Mutations in a minibinder against a C40 family peptidase

The target was a C40 family peptidase from Ilumatobacter sp., possibly a single domain of it.

Target sequence: MPTGLATLAVAGVVLAVPEAGADAARRTESPSIAFEADAAVDALERWTETANPLDYVRYVQLRDETAALTEADLELDRNSLRVVWAEAPIEKQQVVLNAVSQLGVPYEYLASEPGVGFDCSGLTIWAFERAGVEIPRVSRDQIAAAEATDRESAEPGDLVYYPGHISLYLGVDTMIHAPNSGSNVRIAPLPDRSLRFGDAAVTALDTEPSLMDRALAVAK

Starting design: MEEEEEEKKIFSLFLQYMLLMRRRFLSRYGNDSDDGDSDSDKDDMKTIIRADYRRLLASYKARFPGLAGLYREIDEIFESFIRSL

The predicted pose of the binder on its target:
């Protein structure tokens, strides 16, 4: 049984209506983080098709608003995620936003289906595949195939691994993951334990054009 | 001949990009009386603009590698632009 959110939500899960109601109210009355991330991904894909700089500006605006909403939700310093997301390679920005667009999707063992369900490595593999990057299905293999990096050098979109689990680094000591049965895709601080970090975007196949290459090809 | 028209298009696109970024920056920061937090926000925004500019320029350098003079000129304009903020 998942107990992280449920520890506060165990006190509030029987009374979870207030906290669930608050989350539902935010989703029904204002843009949710997942909604903004999905809009950002759509704008990035549109720019890939059009190569129009105005579509790129739209993407940047939506990416920055997604980061700002996430900063506010996590009570992080203003611009802290926004800056590190902007500085990340574009493929990693896409990976981050793909994963963030799935906030709230239930954990499902062996699943990798957007909007329906993910297990931990199912979320990461889907987020990378949508960005044009193939990675292994199993978490242990994902981190093994990635280019090892360390916590100080980790960028948004890098893999974060400990035995039995994998997640995506968002920057500023935060991650997004599909944690376990009975829970949903969620953002959380990095756990206080030994972690491995890996850059999976560096291993992209040479025969796969980058998102930017595809966008410029369409401009012709 | 066709290459000169392509250079003009690329140059125009980067000018449009910079003008749009300038407008967004000034709309947010241009007329406000600022405290110390606002100065930090401006620096963060300039960092974001530089990161996005470098990425956009790098994509064009990869696509059109024979235009080093053009990209140098665009860089000079960009540096003037970012300093004007």
């Amino acid at each position: 049984m998942p107990t992280g959110l449920a520890t506060l939500a165990v006190a509030g899960v029987v009374l979870a209506v207030p906290e669930a109601g608050a989350d539902a109210a935010r989703r029904t009355e204002s843009p949710s983080i997942a909604f903004e991330a999905d809009a950002a991904v759509d704008a990035l894909e549109r720019w890939t098709e059009t190569a129009n700089p105005l579509d790129y500006v739209r993407y940047v605006q939506l990416r920055d608003e997604t980061a700002a909403l996430t900063e506010a939700d996590l009570e992080l310093d203003r611009n802290s995620l926004r800056v590190v997301w902007a500085e990340a390679p574009i493929e990693k920005q896409q990976v981050v936003l793909n994963a963030v667009s799935q906030l709230g999707v239930p954990y499902e063992y062996l699943a990798s289906e957007p909007g329906v369900g993910f297990d931990c490595s199912g979320l990461t593999i889907w987020a990378f595949e949508r960005a044009g990057v193939e990675i292994p299905r199993v978490s242990r293999d994902q981190i093994a195939a990635a280019e090892a990096t360390d916590r100080e050098s980790a960028e948004p979109g890098d893999l974060v691994y400990y035995p039995g689990h994998i997640s995506l680094y968002l920057g500023v000591d935060t991650m997004i993951h599909a944690p376990n049965s009975g829970s949903n895709v969620r953002i959380a601080p990095l756990p206080d334990r030994s972690l491995r970090f890996g850059d999976a975007a560096v291993t992209a196949l040479d025969t796969e054009p980058s998102l930017m290459d595809r966008a410029l090809a369409v401009a012709k | 001949m066709e290459e000169e028209e392509e250079e003009k298009k690329i140059f125009s696109l980067f000018l449009q990009y910079m003008l749009l970024m300038r407008r967004r920056f000034l709309s947010r920061y241009g007329n406000d009386s600022d405290d110390g937090d606002s100065d930090s926000d401006k620096d963060d925004m300039k960092t974001i603009i530089r990161a996005d500019y470098r990425r956009l320029l790098a994509s064009y350098k990869a696509r059109f590698p024979g235009l080093a003079g053009l990209y140098r000129e665009i860089d000079e304009i960009f540096e003037s632009f970012i300093r004007s903020l």

The structures and binding effects described here, however reasonable they look, were all computed rather than measured.

The R55N+Y60S mutant was predicted to bind far more strongly than the start and became the best design so far. Both mutations were in the binder's second helix. R55 had hydrogen-bonded to the backbone of target A86 and A88 and leaned on I90, but its positive charge sat near target R63. The shorter, neutral N55 kept those hydrogen bonds without the repulsion. S60 gave up the tyrosine's contact with target L216 and only grazed M212, while binder L56 settled against target W47. Charge relief was a plausible reason for the gain, though neither mutation was tested alone.

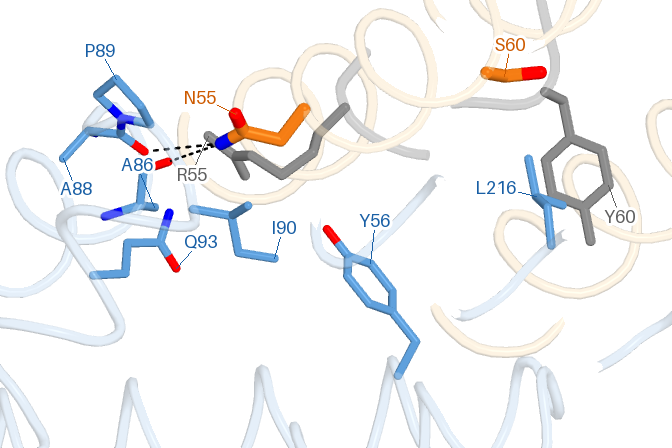
R55N+Y60S near target A86, A88, I90 and L216, with old side chains in gray, new ones in orange and target residues in blue. These views use one predicted model apiece and draw its polar contacts as dashes; the description keeps to bonds found in a majority of the models.

S59Q was predicted to leave the binder better able to bind, and it was carried forward. In the preceding design, this second-helix serine had made no lasting contact. The longer glutamine reached target I90 and M212 and hydrogen-bonded to the M212 backbone, so its combination of reach and a polar tip probably helped. Binder N55 also gained a hydrogen bond to the target's I90 backbone, L13 met target W47, and binder R63 paired with target D213.

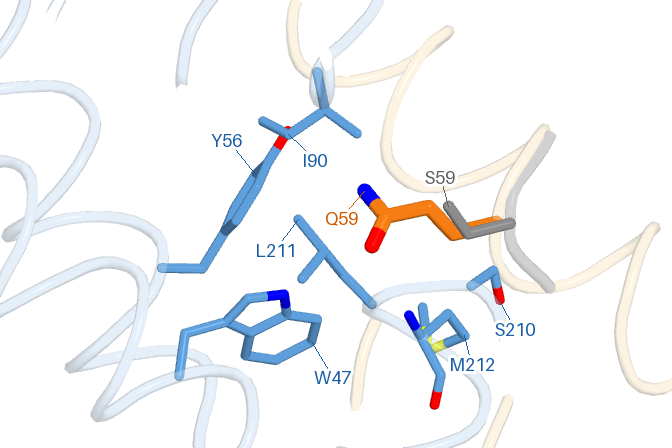
S59Q with target W47, I90 and M212.

Following D37P+Q59M, the binder was expected to hold the target less tightly, and the pair was dropped. D37, in the second helix, had only brushed target R78, and proline made no lasting contact. M59 lay against target W47 and I90 but could not replace the glutamine's hydrogen bond. Binder L13 and Y17 also lost their contacts with target W47 and V57, respectively. The missing amide could have been responsible, as could proline's tendency to disturb a helix.

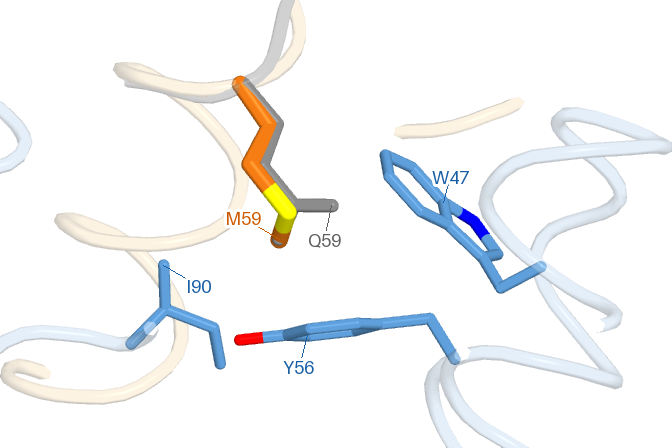
Q59M with target W47, Y56 and I90, the old binder overlaid on the new pose.

In the A62K+R63A mutant, predicted recognition of the target was better, making it the best design so far. Position 62, late in the second helix, had no stable target contact before or after. Replacing binder R63 with alanine removed its salt bridge with target D213. The contacts did not explain the improvement, but that salt bridge was evidently dispensable.

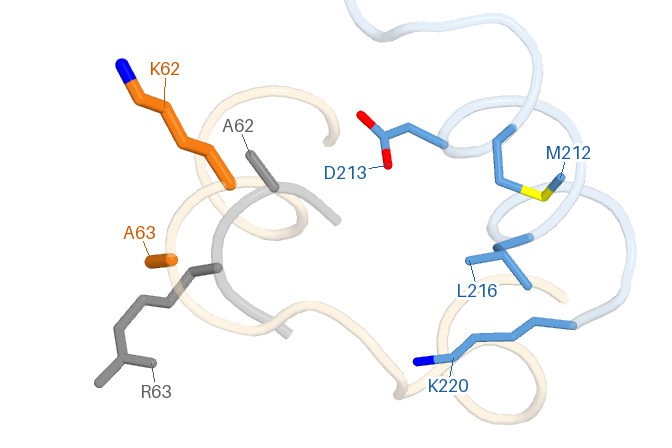
A62K+R63A with target M212, D213, L216 and K220.

When L20Y+L56K was modeled, the complex was severely destabilized, and the mutant was set aside. No reliable binding arrangement emerged. L20, in the first helix, had rested on target P53, L54 and V57, and L56, in the second, on the target's W47 and Y56 rings. Tyrosine may have been too bulky for the first site, or lysine's charge too costly to bury at the second.

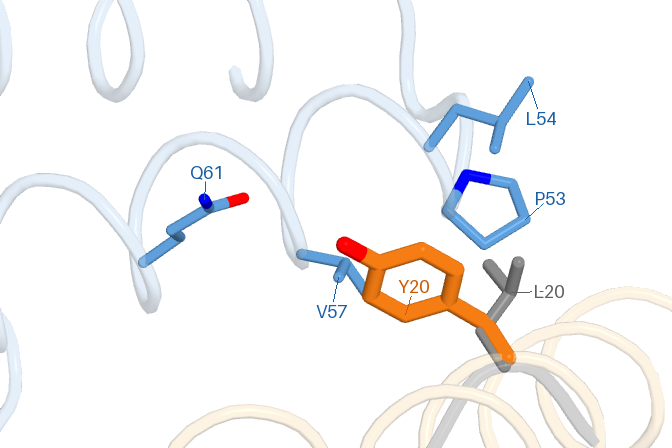
L20Y placed on the earlier design's pose, with target P53, L54, V57 and Q61.

With L13F+Y17L, both in the first helix, binding was expected to stay about level with the best design so far, which was retained. F13 kept the leucine's contact with target W47 and extended to P53 and M212. L17 only skimmed the target's Y56 and V57, where the tyrosine had sat firmly, and binder M21 lost V57. Better coverage at one position may have offset poorer coverage at the other.

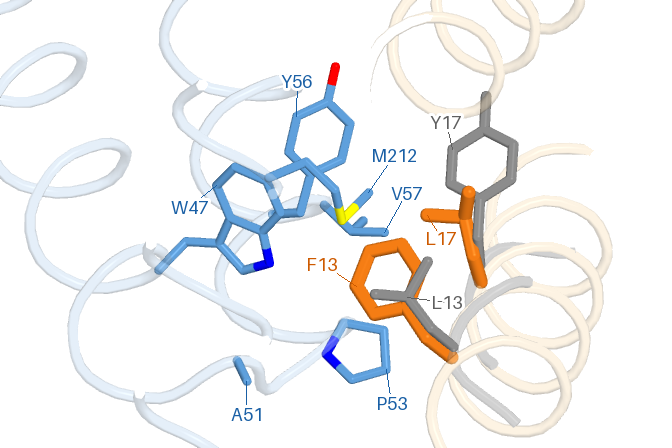
L13F+Y17L with target W47, P53, Y56, V57 and M212, the old binder overlaid on the new pose.

The R23Q+T47R mutant probably bound about as strongly, by prediction, and was not adopted. Position 23, in the first helix, stayed clear of the target. In the second helix, T47 had lightly touched target V83 and E87, whereas arginine lay against both and formed a salt bridge with E87. The pair still brought no clear gain, perhaps because water competes well for exposed charges.

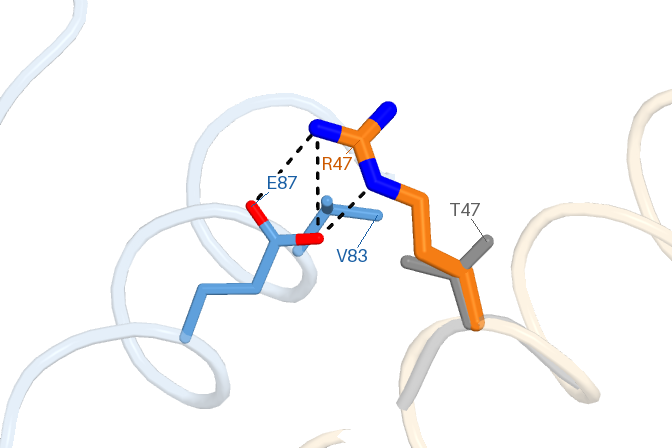
T47R with target V83 and E87, the old binder overlaid on the new pose.

M21I+Q59R was predicted to leave the binder less able to bind and was discarded. The shorter, branched I21 lost the methionine's contact with target V57. In the best design so far, Q59 hydrogen-bonded to target W47 and rested on I90. Arginine instead lay against W47 and L216 and bonded to the target's T48 backbone. The first helix's contacts changed too, with L13 leaving target W47 and Y17 leaving target Y56. The new contacts apparently did not repay these losses, whichever mutation caused them.

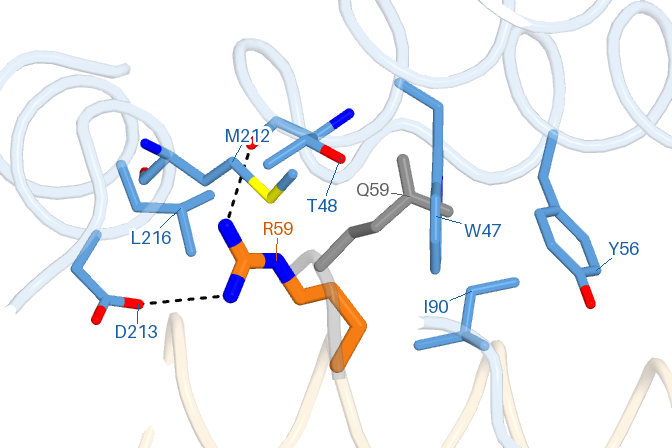
Q59R with target W47, T48, I90 and L216.

Following Q16E+D37R, the binder was expected to bind about as tightly as before, so the best design so far stood. E16, in the first helix, rested on target P53 just as the similarly shaped glutamine had. R37 brought a positive charge near target R78, which the aspartate had hardly touched. Any repulsion seemed mild, possibly because a flexible side chain there could turn toward solvent.

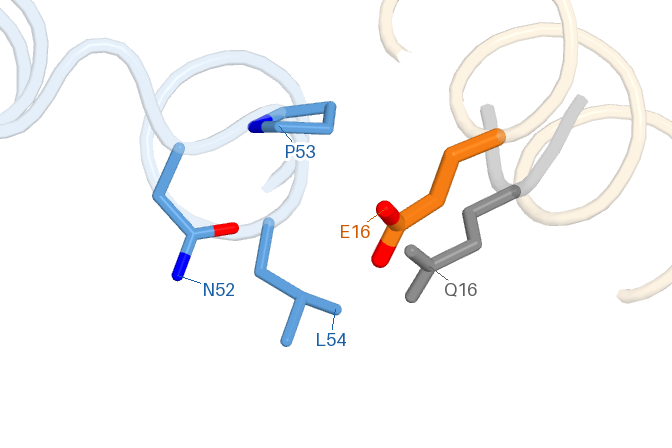
Q16E with target N52, P53 and L54.

In the Y17L+N55F mutant, predicted recognition was far poorer, and neither mutation was kept. L17 again made only glancing contact, here with target P53 and V57. N55 had hydrogen-bonded to the backbone of target A86, A88 and I90, which a phenylalanine side chain cannot do. F55 lay against target W47, Y56 and I90 instead, and the binder shifted on the target. Nonpolar contact seemed a poor substitute for those bonds, although Y17L could have shared the cost.

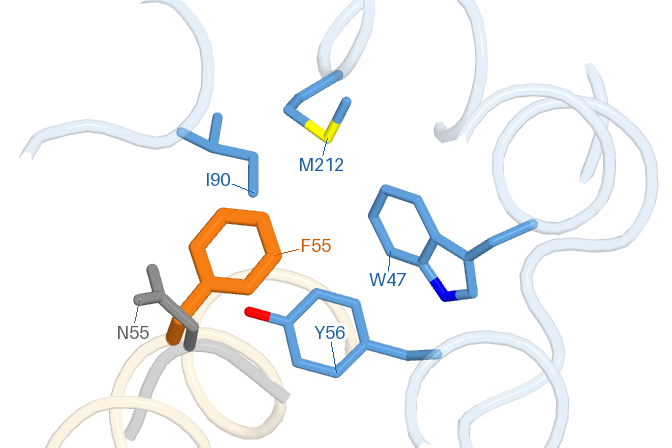
N55F with target W47, Y56, I90 and M212, the old binder overlaid on the new pose.

When D52L+N55R was modeled, the complex was greatly destabilized and had no trustworthy pose, so the mutant was dropped. D52, in the second helix, had formed a salt bridge with target R63, touched Y56 and V60, and made a backbone hydrogen bond with Y56. Leucine removed the negative charge, while R55 restored a positive one nearby. Together they probably made this surface a poor match for target R63.

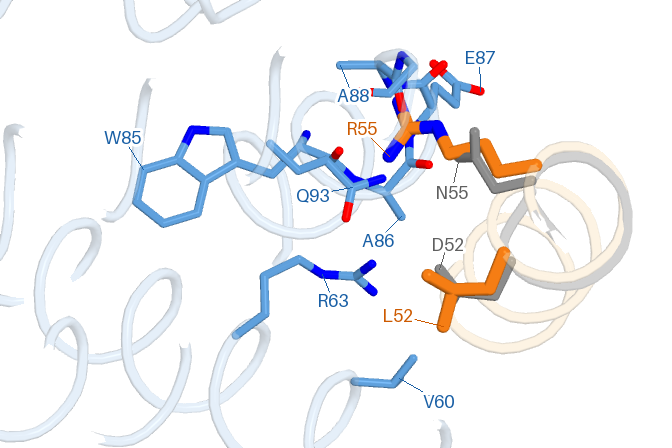
D52L+N55R placed on the earlier design's pose, with target V60, R63, A86 and A88.

With D52L alone, binding was expected to fall far below that of the best design so far, which stayed in place. Again no dependable pose was found, so this mutation was damaging even with N55 present. Leucine is close to aspartate in size and could in principle suit target V60, which pointed to the lost pairing with target R63 as the likely cause.

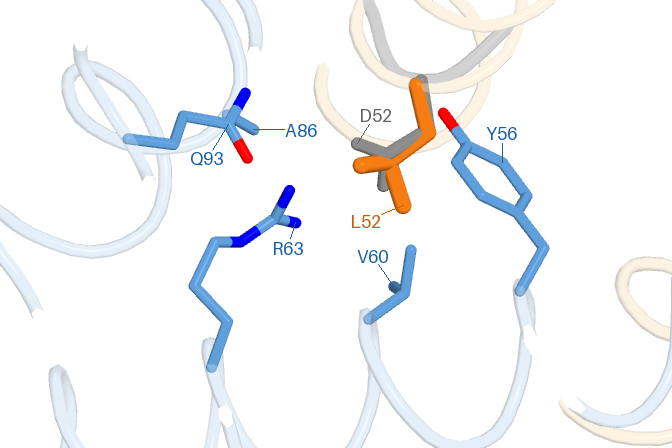
D52L placed on the earlier design's pose, with target Y56, V60, R63 and A86.

The D41W+I48Y mutant was predicted to bind far less strongly, gave no convincing pose and was not pursued. Both positions were in the second helix, where D41 had hydrogen-bonded to target N79 and I48 had nestled against target R82, V83 and A86. The large rings may have crowded this surface or sacrificed the N79 bond, and their effects could not be separated.

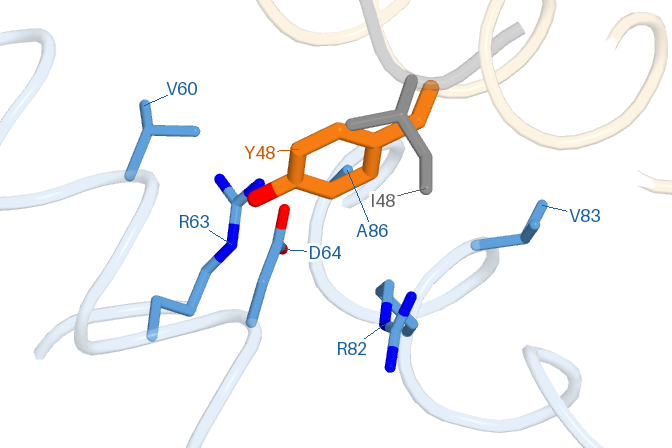
I48Y placed on the earlier design's pose, with target R82, V83 and A86.

R28D+L56W was predicted to leave the binder much less able to bind and was set aside. R28, in the first helix, had sat near the like-charged target R78, and aspartate removed that repulsion without forming a contact. W56 touched target W47 and Y56, as leucine had, but binder L13 lost its contact with W47 and Q59 its hydrogen bond to it. The larger ring may have displaced these neighbors, though a cost from R28D was not excluded.

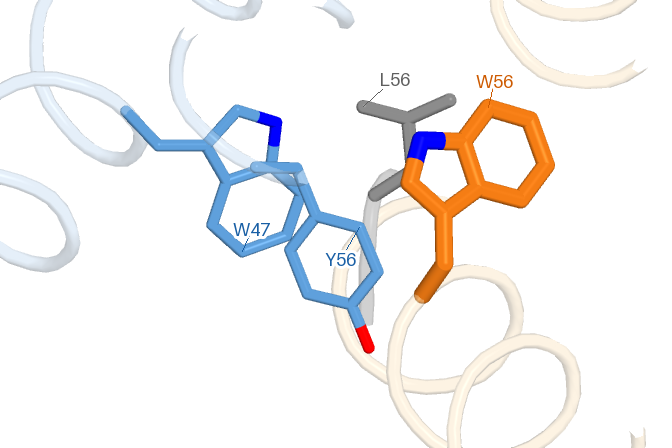
L56W with target W47 and Y56.

Following D41W+N55M, the binder was expected to bind far less tightly, and the best design so far was unchanged. W41 traded the hydrogen bond to target N79 for packing against R78 and N79. M55 kept the asparagine's contact with target P89 and I90 but lost its backbone hydrogen bonds. Binder L13 and Q59 also lost their interactions with target W47. Both mutations replaced polar bonds with nonpolar contact, and either could have driven the decline.

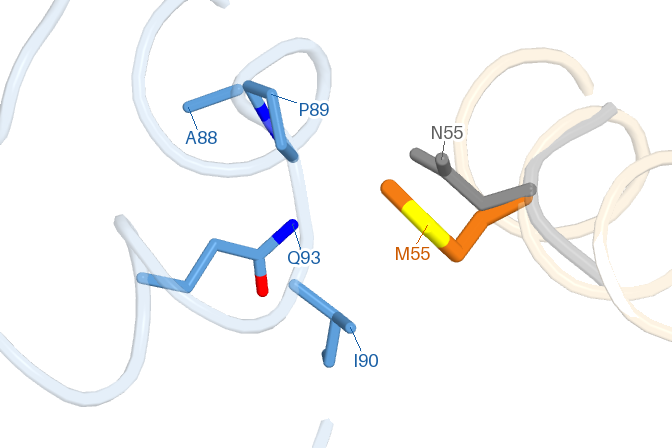
N55M with target A88, P89, I90 and Q93, the old binder overlaid on the new pose.

In the Y17V+L56H mutant, modeled recognition was much poorer, so it went no further. Valine was too short to do more than graze target P53 and Y56. H56 kept target W47 and reached M212 but lost Y56. Binder D52 also stopped packing against Y56, and L13 and M21 lost target W47 and V57, respectively. A smaller residue and a more polar one had probably loosened the hydrophobic center of the interface.

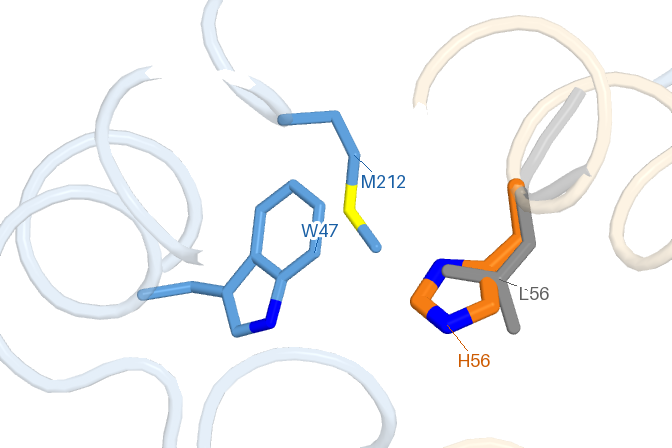
L56H with target W47 and M212, the old binder overlaid on the new pose.

When Y17L was modeled alone, the complex was destabilized, and tyrosine was retained. Leucine touched target P53 and Y56 but lost V57, as did binder M21, while D52 lost target V60. The tyrosine ring apparently spanned Y56 and V57 better. By comparison, this suggested that L13F had compensated for Y17L in their level pairing, and that N55F had added harm of its own in the far weaker one.

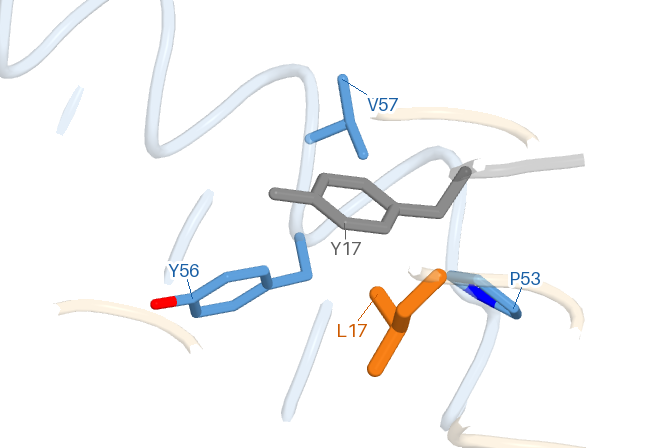
Y17L with target P53, Y56 and V57.

With F11L, binding was expected to remain about level, and the mutation was not taken up. Neither residue at this first-helix position made lasting contact with the target, which fitted the result. A salt bridge between binder E6 and target K220 and a contact between binder A63 and target D213 appeared without clear benefit.

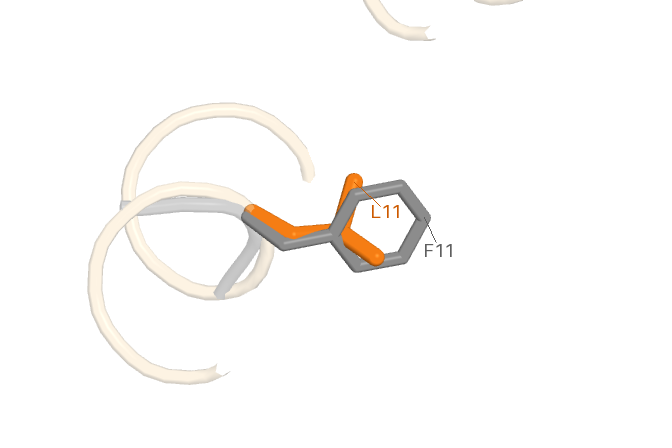
F11L with the old binder overlaid on the new pose and no target residue near enough to draw.

The best design overall carried R55N, S59Q, Y60S, A62K and R63A. It was predicted to bind far better than the start, with a confidently modeled interface.

Final design: MEEEEEEKKIFSLFLQYMLLMRRRFLSRYGNDSDDGDSDSDKDDMKTIIRADYRNLLAQSKKAFPGLAGLYREIDEIFESFIRSL

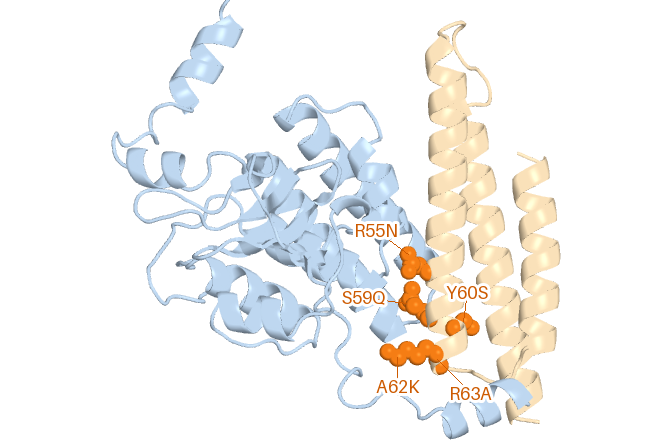
The final complex, with the target in pale blue, the binder in pale orange and side chains that differ from the start as orange spheres.

For this target, the predictions favored a hydrophobic center with well-placed polar groups beside it. Binder L13, Y17, L20, M21 and L56 covered target W47, P53, L54, Y56 and V57. Tyrosine was preferred at 17, and phenylalanine looked promising at 13. Every mutant that put a charged, polar or bulkier residue at 56 fared far worse, though each carried a second mutation. Along the second helix, D41 and D44 bonded to target N79, and I48 fitted against target V83 and A86.

The best-supported polar preferences were an acid at binder position 52 to meet target R63, a small neutral amide at 55 for the target backbone at A86, A88 and I90, and glutamine at 59 near target W47 and I90. The predictions argued against swapping these for nonpolar residues or placing a positive charge beside target R63, and they showed no clear reward for extra salt bridges at the rim.